Fitting an antibody to ribosomal protein bS16

How does an antibody grip a surface where charged and greasy side chains lie side by side? That was the problem posed by this site on bacterial small ribosomal subunit protein bS16. Its strands and loops offered lysines, an arginine and a glutamate, mixed in with phenylalanines, a methionine and exposed backbone. Covering hydrophobic groups generally pays, but covering polar ones strips away water that something must replace.

The target sequence: MLKIRLSRAGKKNMPFFRVVLTEHTAAAKHGYKEVLGFYNPLTKEFKIKDVEKVKEYLSKGVQFSPRVEKLVKINNISL

The starting antibody Fv: VH: EVQLLESGGGLVQPGGSLRLSCAASGFTLNPHAMNWVRQAPGKGLEWVSSISGSGGSTYYADSVKGRFTISRDNSKNTLYLQMNSLRAEDTAVYYCAGYDSKTQQRVWGQGTTVTVSS VL: DIQMTQSPSSLSASVGDRVTITCRSSQRIDLALNWYQQKPGKAPKLLIFVANTLESGVPSRFRGSGSETDFTLTISGLQPEDSATYYCQQLYNYRYTFGGGTKVEIK

Folding the sequences together gives this model.
Amino acid sequence: MLKIRLSRAGKKNMPFFRVVLTEHTAAAKHGYKEVLGFYNPLTKEFKIKDVEKVKEYLSKGVQFSPRVEKLVKINNISL
Amino acid sequence: EVQLLESGGGLVQPGGSLRLSCAASGFTLNPHAMNWVRQAPGKGLEWVSSISGSGGSTYYADSVKGRFTISRDNSKNTLYLQMNSLRAEDTAVYYCAGYDSKTQQRVWGQGTTVTVSS
Amino acid sequence: DIQMTQSPSSLSASVGDRVTITCRSSQRIDLALNWYQQKPGKAPKLLIFVANTLESGVPSRFRGSGSETDFTLTISGLQPEDSATYYCQQLYNYRYTFGGGTKVEIK
């Protein structure tokens, strides 16, 4: 089952997350299929690379993690 | 219309002070970070300072640390840069930059010119 | 600070040419890099965000690629209005440093 979640980018001194398409059970930091966007928790910038592609994934039953769902709502992203 | 507008630039002598303002209209600065970027005549872009959405965290380029203070007033939708102990090398156009989450776009002002000359 | 090294510092090319600009970071920055276009007397304009994503309204002849330390902006089919200076900027940390810029001139 595929999910859209946050993945911490890189190692130390890293202020941002990737928004990624991944297997629901994937545990490894690099176990994602596709990068869909970016979130910087310090600046609060949240950007989806291709909103139409994400809409398509959602129509196919892909779900947001709770953290991504909250960011989508807070940033008023139309999906 | 989404806009950032800088003001407060001018001619000042070395050692002097200026305060720059950057007013946002058509979008809300909170909760996003803001930054100042400058460009000396004929030179490239240089990051100057950043501030968190709340104003609780600030960051400065080494060239301005201790002399410049970034601040914001979210109730006035405005960013500030207090510039003290100005030097000739601070002469530049100063841009403010921010982010509009609704359009997912980075927003830049038109710039305000600071000239430090004796 | 993360240093961003751009090359070339300037180039001259003809309309229709393919132009390549590179940016190298002093450390790994994942995809955390933006590309800007700046014309004389104007504020910078965002072209590419997060290494490879075209900003809305930017012509498809612009393409960003790369990750970690090596990044490329490619203009395929150069147009007269592409005469400008181009900058990369890292957004990996809070000290949003820029590359030195690449001035593109039309022959």

Numbering runs sequentially along each chain, without a standard antibody scheme. Every structure and binding verdict here was predicted from a modelled interface, and none was measured.

At the outset, the heavy chain lay along target Leu42 to Ile48, while the light chain reached from target Ala9, Phe16 and Arg18 across to Lys49. A script chose the mutations, and each variant was built on, and compared with, the best design so far.

Variant 1. We begin with heavy-chain Tyr99→Ser / light-chain Phe49→Tyr. The tyrosine, in CDR-H3, had rested against target Glu45 and hydrogen-bonded to the backbone of Phe46, while the framework phenylalanine lay against target Lys47 and Lys49. The result was a large predicted loss, and the starting design stayed. The variant could not be placed reliably on the target. Removing a large ring at position 99 may have been costly, but either mutation could have been responsible.

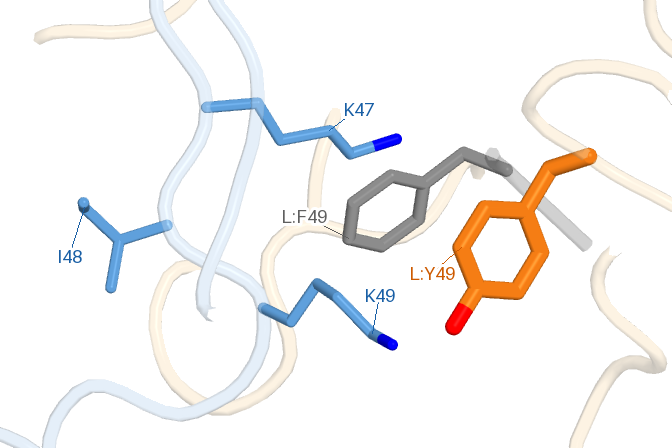
Light-chain Phe49→Tyr, with the old side chain in gray, the new one in orange and target Lys47, Ile48 and Lys49 in blue. Dashes in these pictures mark polar contacts in a single prediction; a bond that most other predictions lack is treated as absent in the text.

Variant 2. Next came heavy-chain Ala33→Gly / light-chain Tyr94→Ile. The CDR-H1 alanine had touched target Thr43 and shared a backbone hydrogen bond with it, and the CDR-L3 tyrosine had covered target Pro15 and Leu42. Predicted binding hardly moved, and the pair was not kept. Packing thinned at both positions, but glycine preserved the hydrogen bond, which needs no side chain and perhaps mattered more.

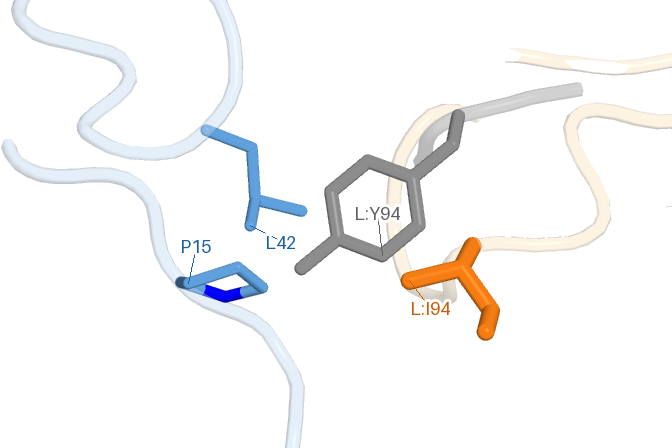
Light-chain Tyr94→Ile beside target Pro15 and Leu42.

Variant 3. Now consider heavy-chain Ser52→Ile / light-chain Asp30→Gly. The CDR-H2 serine had only grazed target Leu42, whereas the CDR-L1 aspartate had touched target Ala9 and Phe16 and formed a salt bridge with Arg18. The modelled interaction got far weaker, and both mutations were dropped. No trustworthy structure emerged. Glycine cannot make a salt bridge, which is one plausible cause, though the bulkier isoleucine may also have interfered.

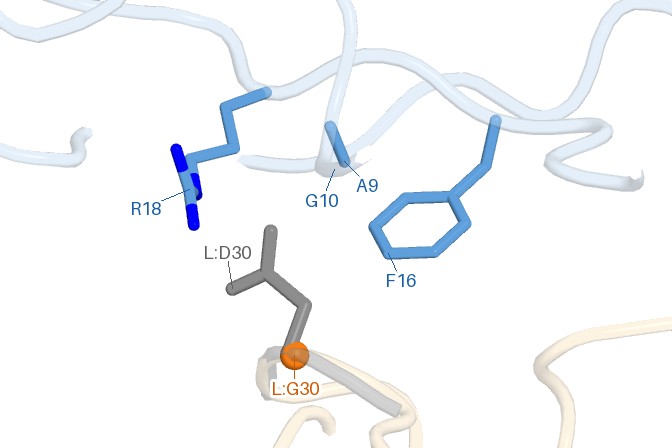
Light-chain Asp30→Gly, overlaid on the earlier pose, with target Ala9, Gly10, Phe16 and Arg18.

Variant 4. Heavy-chain Tyr99→Trp / Gln104→Met changed CDR-H3 twice. The tyrosine had contacted target Glu45 and Phe46, and the glutamine had hydrogen-bonded to target Lys47 and the backbone of Ile48. This brought a predicted gain and became the best design so far. Tryptophan lay against target Glu45 and Lys47. Methionine kept the bond from its own backbone to target Lys47 and nestled against that residue, Ile48 and Ile77. Two hydrogen bonds had gone, so broader nonpolar contact probably repaid them, although neither mutation was tested alone.

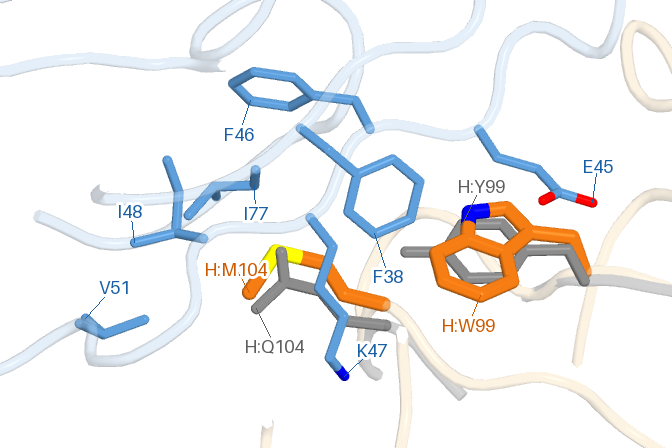
Heavy-chain Tyr99→Trp / Gln104→Met among target residues including Glu45, Phe46, Lys47, Ile48 and Ile77.

Variant 5. In heavy-chain Lys102→Arg / light-chain Tyr92→Leu, the CDR-H3 lysine had just brushed target Asn75 and Asn76. The CDR-L3 tyrosine had touched target Gly10, Lys11 and Met14, with a hydrogen bond to the Lys11 backbone. The modelled interaction got stronger, and both mutations were carried forward. Arginine remained peripheral, leucine sat against target Lys11 and Met14, and light-chain Gln27 gained a hydrogen bond to that lysine. The smaller leucine may have let neighbouring loops settle, but its contribution was not isolated.

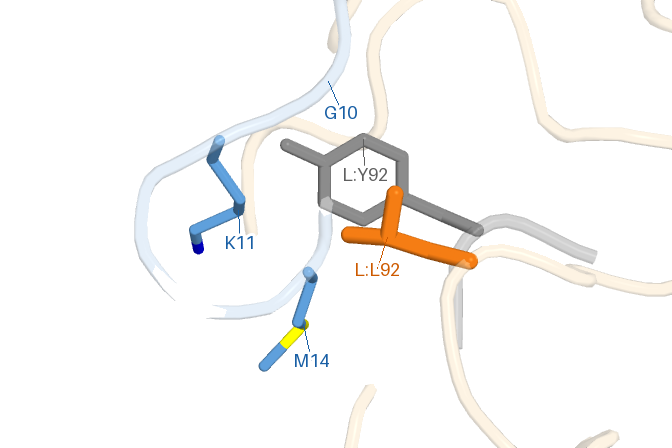
Light-chain Tyr92→Leu with target Gly10, Lys11 and Met14.

Variant 6. Light-chain Asp30→Asn removed a charge while nearly preserving shape. In the current model, the aspartate had paired with target Arg18 and hydrogen-bonded to the backbone of Gly10. A predicted loss followed, so aspartate stayed. Asparagine hydrogen-bonded to target Arg18 and the Ala9 backbone, while elsewhere heavy-chain Ala33 lost its bond to target Thr43. A neutral hydrogen bond apparently could not stand in for the salt bridge.

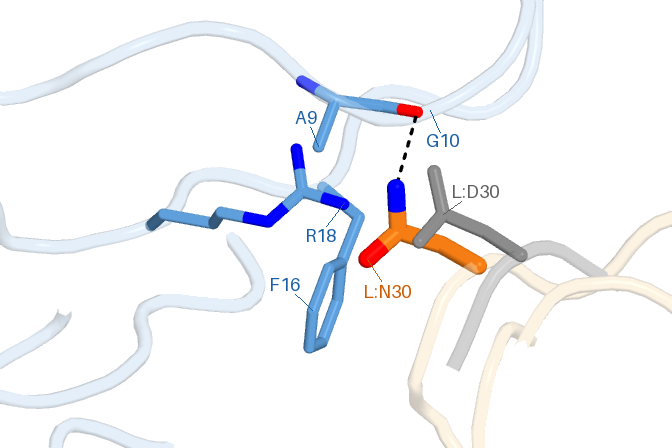
Light-chain Asp30→Asn near target Ala9, Gly10, Phe16 and Arg18.

Variant 7. Heavy-chain Arg106→Asn / light-chain Asp30→Arg involved two charged positions. The CDR-H3 arginine had formed a salt bridge with target Glu45, and the aspartate another with target Arg18. Predicted binding fell sharply, and the variant was discarded. Its placement was too uncertain for contacts to be read. Giving up both ion pairs, and bringing a positive charge toward target Arg18, was the likely trouble.

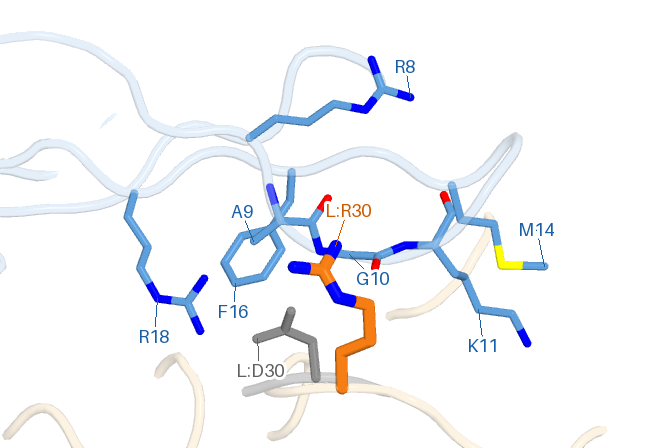
Light-chain Asp30→Arg, overlaid on the earlier pose, with target residues including Gly10, Phe16 and Arg18.

Variant 8. What about heavy-chain Arg106→Trp / light-chain Asn93→Arg? The original arginine had paired with target Glu45, and the CDR-L3 asparagine had leaned on target Met14. The predicted loss was large, and neither mutation survived. Tryptophan scarcely reached Glu45, while the new arginine still touched Met14. Light-chain Gln27 and Leu92 also let go of target Lys11. The missing salt bridge was a reasonable suspect, but so was this light-chain disturbance.

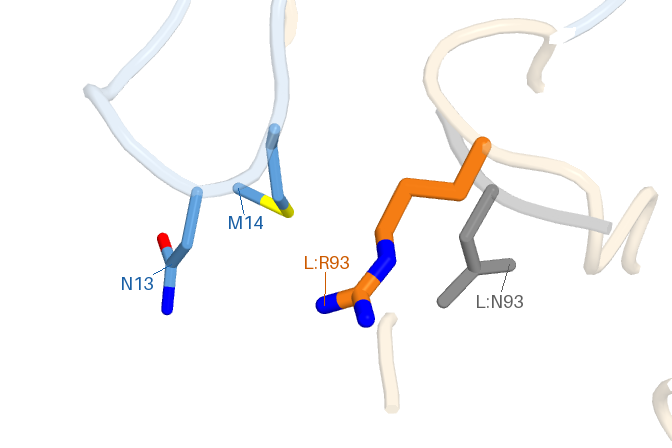
Light-chain Asn93→Arg alongside target Asn13 and Met14.

Variant 9. Heavy-chain His32→Tyr replaced a CDR-H1 ring that had rested on target Lys44 and hydrogen-bonded to its backbone. The modelled interaction weakened, and histidine was retained. Tyrosine still touched Lys44, but its hydrogen bond went to target Asn75. This suggested that the backbone bond, which suited the shorter histidine, was the more valuable one.

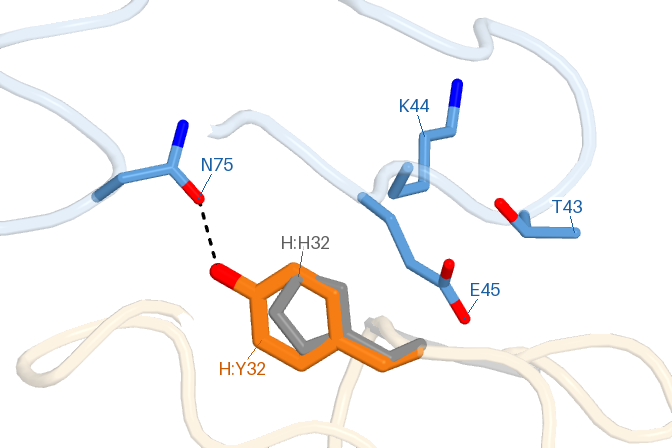
Heavy-chain His32→Tyr with target Thr43, Lys44, Glu45 and Asn75.

Variant 10. Heavy-chain Arg102→Ser shortened a side chain that had made only glancing contact with target Asn75 and Asn76. The prediction was essentially unchanged, and arginine stayed. Serine skimmed the same two residues. Neither length nor charge seemed important here, which hinted that the leucine had mattered more in variant 5.

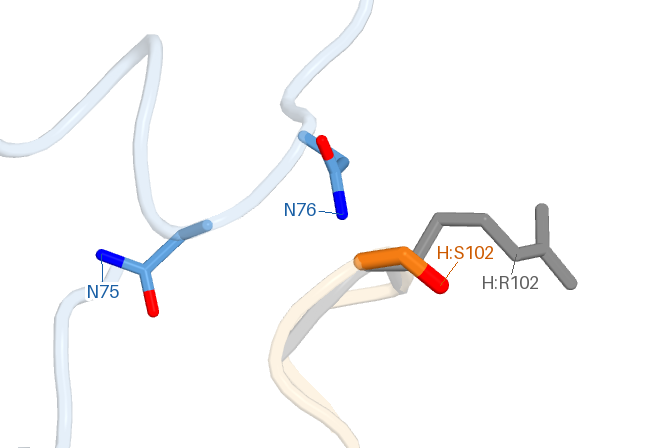
Heavy-chain Arg102→Ser near target Asn75 and Asn76.

Variant 11. With light-chain Thr53→Val / Tyr96→Leu, we turn to a CDR-L2 threonine that had touched target Lys49 and a CDR-L3 tyrosine at the fringe of target Thr43 and Glu45. Modelled binding held level, and the pair was set aside. Valine reached target Phe38 as well as Lys49, while leucine made no consistent contact. The effects may have cancelled, or both may have been small.

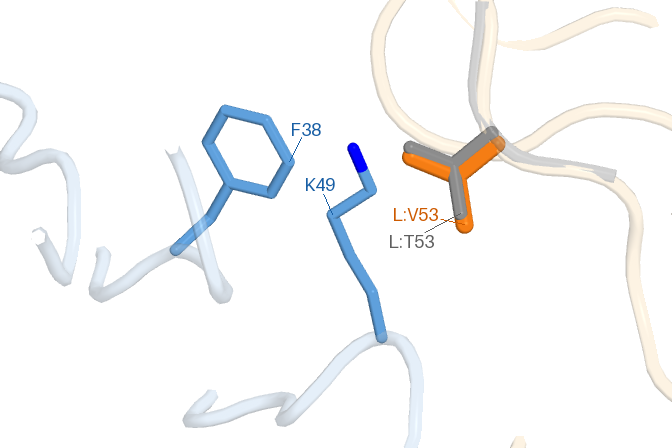
Light-chain Thr53→Val beside target Phe38 and Lys49.

Variant 12. Heavy-chain Trp99→Asp put a small acid where the indole ring had lain against target Glu45 and Lys47. The modelled interaction became much weaker, so tryptophan remained. There was no dependable bound structure to inspect. Aspartate presumably sacrificed packing and may have repelled Glu45. Together with the earlier serine, this pointed to a need for a large aromatic side chain.

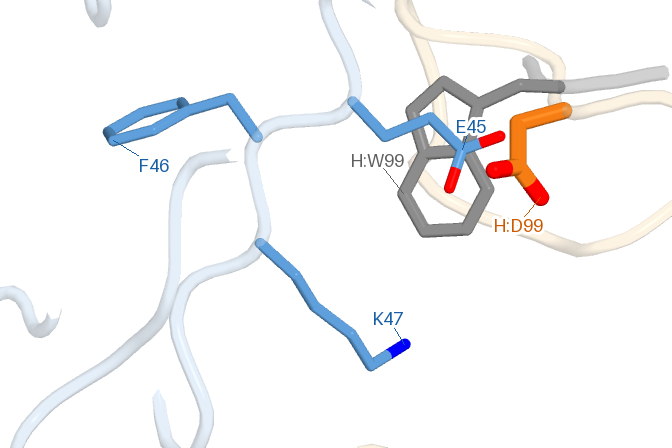
Heavy-chain Trp99→Asp, overlaid on the earlier pose, with target Glu45, Phe46 and Lys47.

Variant 13. Heavy-chain Ser101→Gly removed a CDR-H3 side chain that had sat against target Asn75. Here there was a predicted gain, and glycine joined the best design so far. It only brushed target Asn75 and Ile77, but heavy-chain Arg102 now settled against target Asn76, and light-chain Phe49 regained a contact with target Lys49 that had lapsed in variant 4. Glycine's backbone freedom probably helped the loop seat itself.

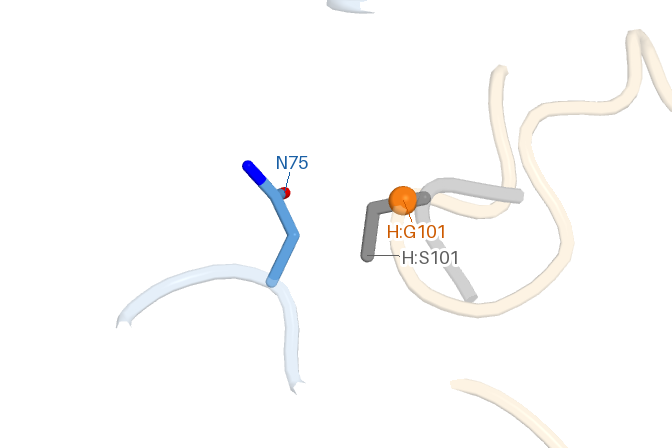
Heavy-chain Ser101→Gly next to target Asn75.

Variant 14. Light-chain Val50→Ile / Asn93→Asp altered a CDR-L2 valine lying against target Phe16 and Phe38, and the asparagine beside target Met14. Predicted binding was about the same, and neither was adopted. Both replacements kept the same partners. An extra carbon apparently added little, and the new negative charge found no salt bridge.

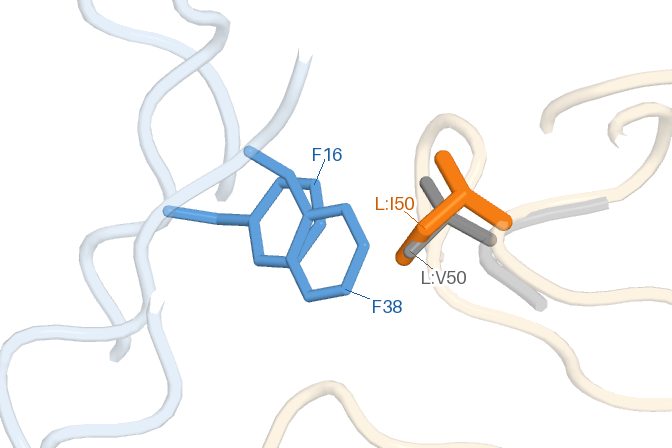
Light-chain Val50→Ile with target Phe16 and Phe38.

Variant 15. Light-chain Leu31→Gln made a CDR-L1 position polar where leucine had scarcely met target Arg18. The modelled interaction got neither stronger nor weaker, and leucine stayed. Glutamine did form a hydrogen bond to Arg18, but that bond may merely have replaced those both groups could make with water.

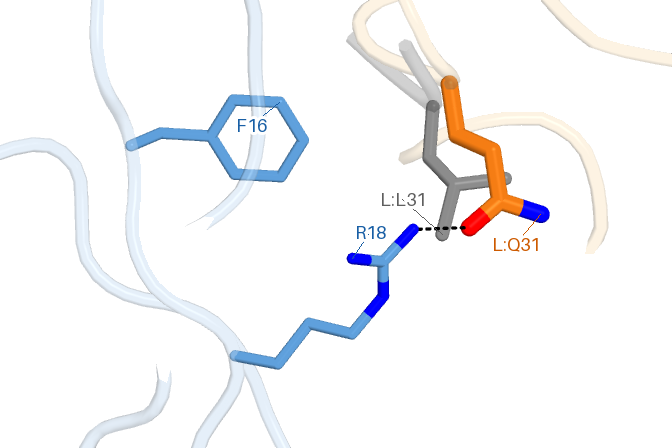
Light-chain Leu31→Gln near target Phe16 and Arg18.

Variant 16. Now take light-chain Arg28→Asn / Glu55→Ala. The CDR-L1 arginine had hovered near target Lys11, and the CDR-L2 glutamate had formed a salt bridge with target Lys47. A large predicted loss ruled the pair out. Asparagine remained marginal, and alanine had no lasting contact. Light-chain Val50 and Leu92 also lost some packing, although light-chain Asn52 gained a hydrogen bond to target Lys49. The broken ion pair was the likeliest cause, though it was not tested separately.

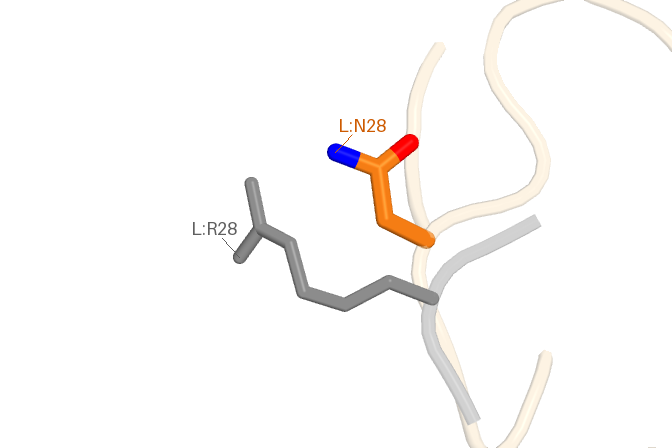
Light-chain Arg28→Asn, with no target residue close enough to be drawn.

Variant 17. In heavy-chain Arg102→Trp / light-chain Leu92→Ile, the arginine had touched target Asn76, and the leucine target Lys11 and Met14. The modelled interaction got far weaker, and both mutations were rejected. Tryptophan still met Asn76, but isoleucine held only Met14. Light-chain Gln27 and Leu91 lost their hydrogen bonds to target Lys11 and Asn40, respectively, and light-chain Arg28 came close to the like-charged Lys11. Isoleucine branches next to the backbone and may have distorted CDR-L3, though the bulky tryptophan could have shared the blame.

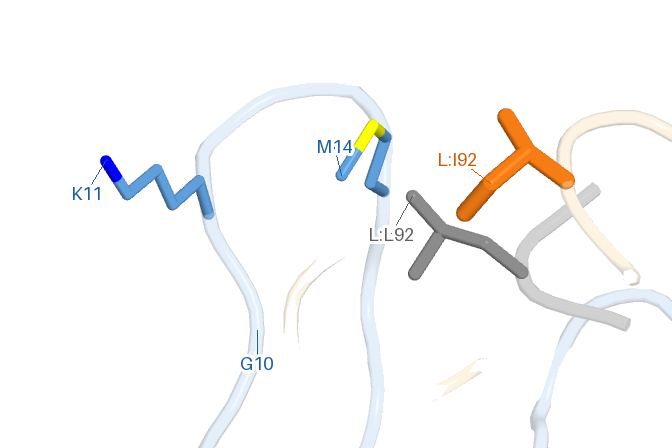
Light-chain Leu92→Ile with target Gly10, Lys11 and Met14.

The best design overall was therefore variant 13, carrying heavy-chain Tyr99→Trp / Ser101→Gly / Lys102→Arg / Gln104→Met and light-chain Tyr92→Leu. It showed a large predicted gain over the start, and its interface was modelled with confidence.

Its sequence: VH: EVQLLESGGGLVQPGGSLRLSCAASGFTLNPHAMNWVRQAPGKGLEWVSSISGSGGSTYYADSVKGRFTISRDNSKNTLYLQMNSLRAEDTAVYYCAGWDGRTMQRVWGQGTTVTVSS VL: DIQMTQSPSSLSASVGDRVTITCRSSQRIDLALNWYQQKPGKAPKLLIFVANTLESGVPSRFRGSGSETDFTLTISGLQPEDSATYYCQQLLNYRYTFGGGTKVEIK

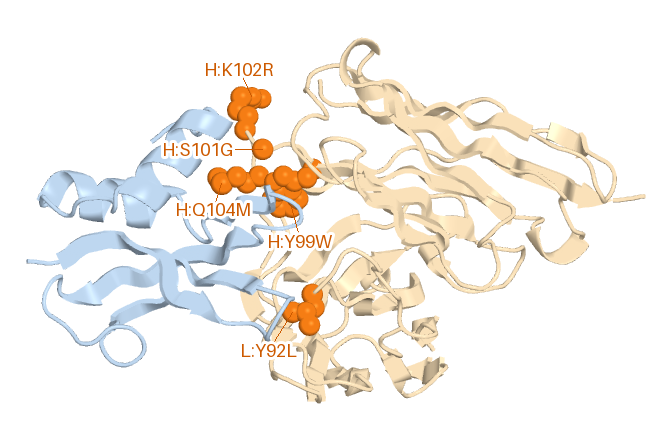
The whole final complex, with the target in pale blue, the binder in pale orange and side chains that differ from the start as orange spheres.

So what did this target want from a binder? The predictions favored, first, matched charges: light-chain Asp30 with target Arg18, light-chain Glu55 with target Lys47, and heavy-chain Arg106 with target Glu45. Every variant that gave up one of these pairs suffered a predicted loss, although only the aspartate was changed alone.

Second, they favored a large aromatic at heavy-chain 99, against target Glu45 and Lys47, accompanied by a flexible hydrophobic side chain at heavy-chain 104 reaching target Ile48 and Ile77. Glycine suited heavy-chain 101, and heavy-chain His32 and Ala33 held the target backbone at Lys44 and Thr43. On the light chain, the favored arrangement had leucine at 92 against target Lys11 and Met14, and valine or isoleucine at 50 against target Phe16 and Phe38.

The predictions argued against neutralizing or reversing the paired charges, putting a small polar residue at heavy-chain 99, or trading heavy-chain His32 for tyrosine. Less certainly, they cautioned against isoleucine at light-chain 92 and tryptophan at heavy-chain 102, which were tried only together. An extra hydrogen bond at the rim brought no predicted benefit by itself. The favored designs kept their salt bridges and adjusted the fit of the loops around them.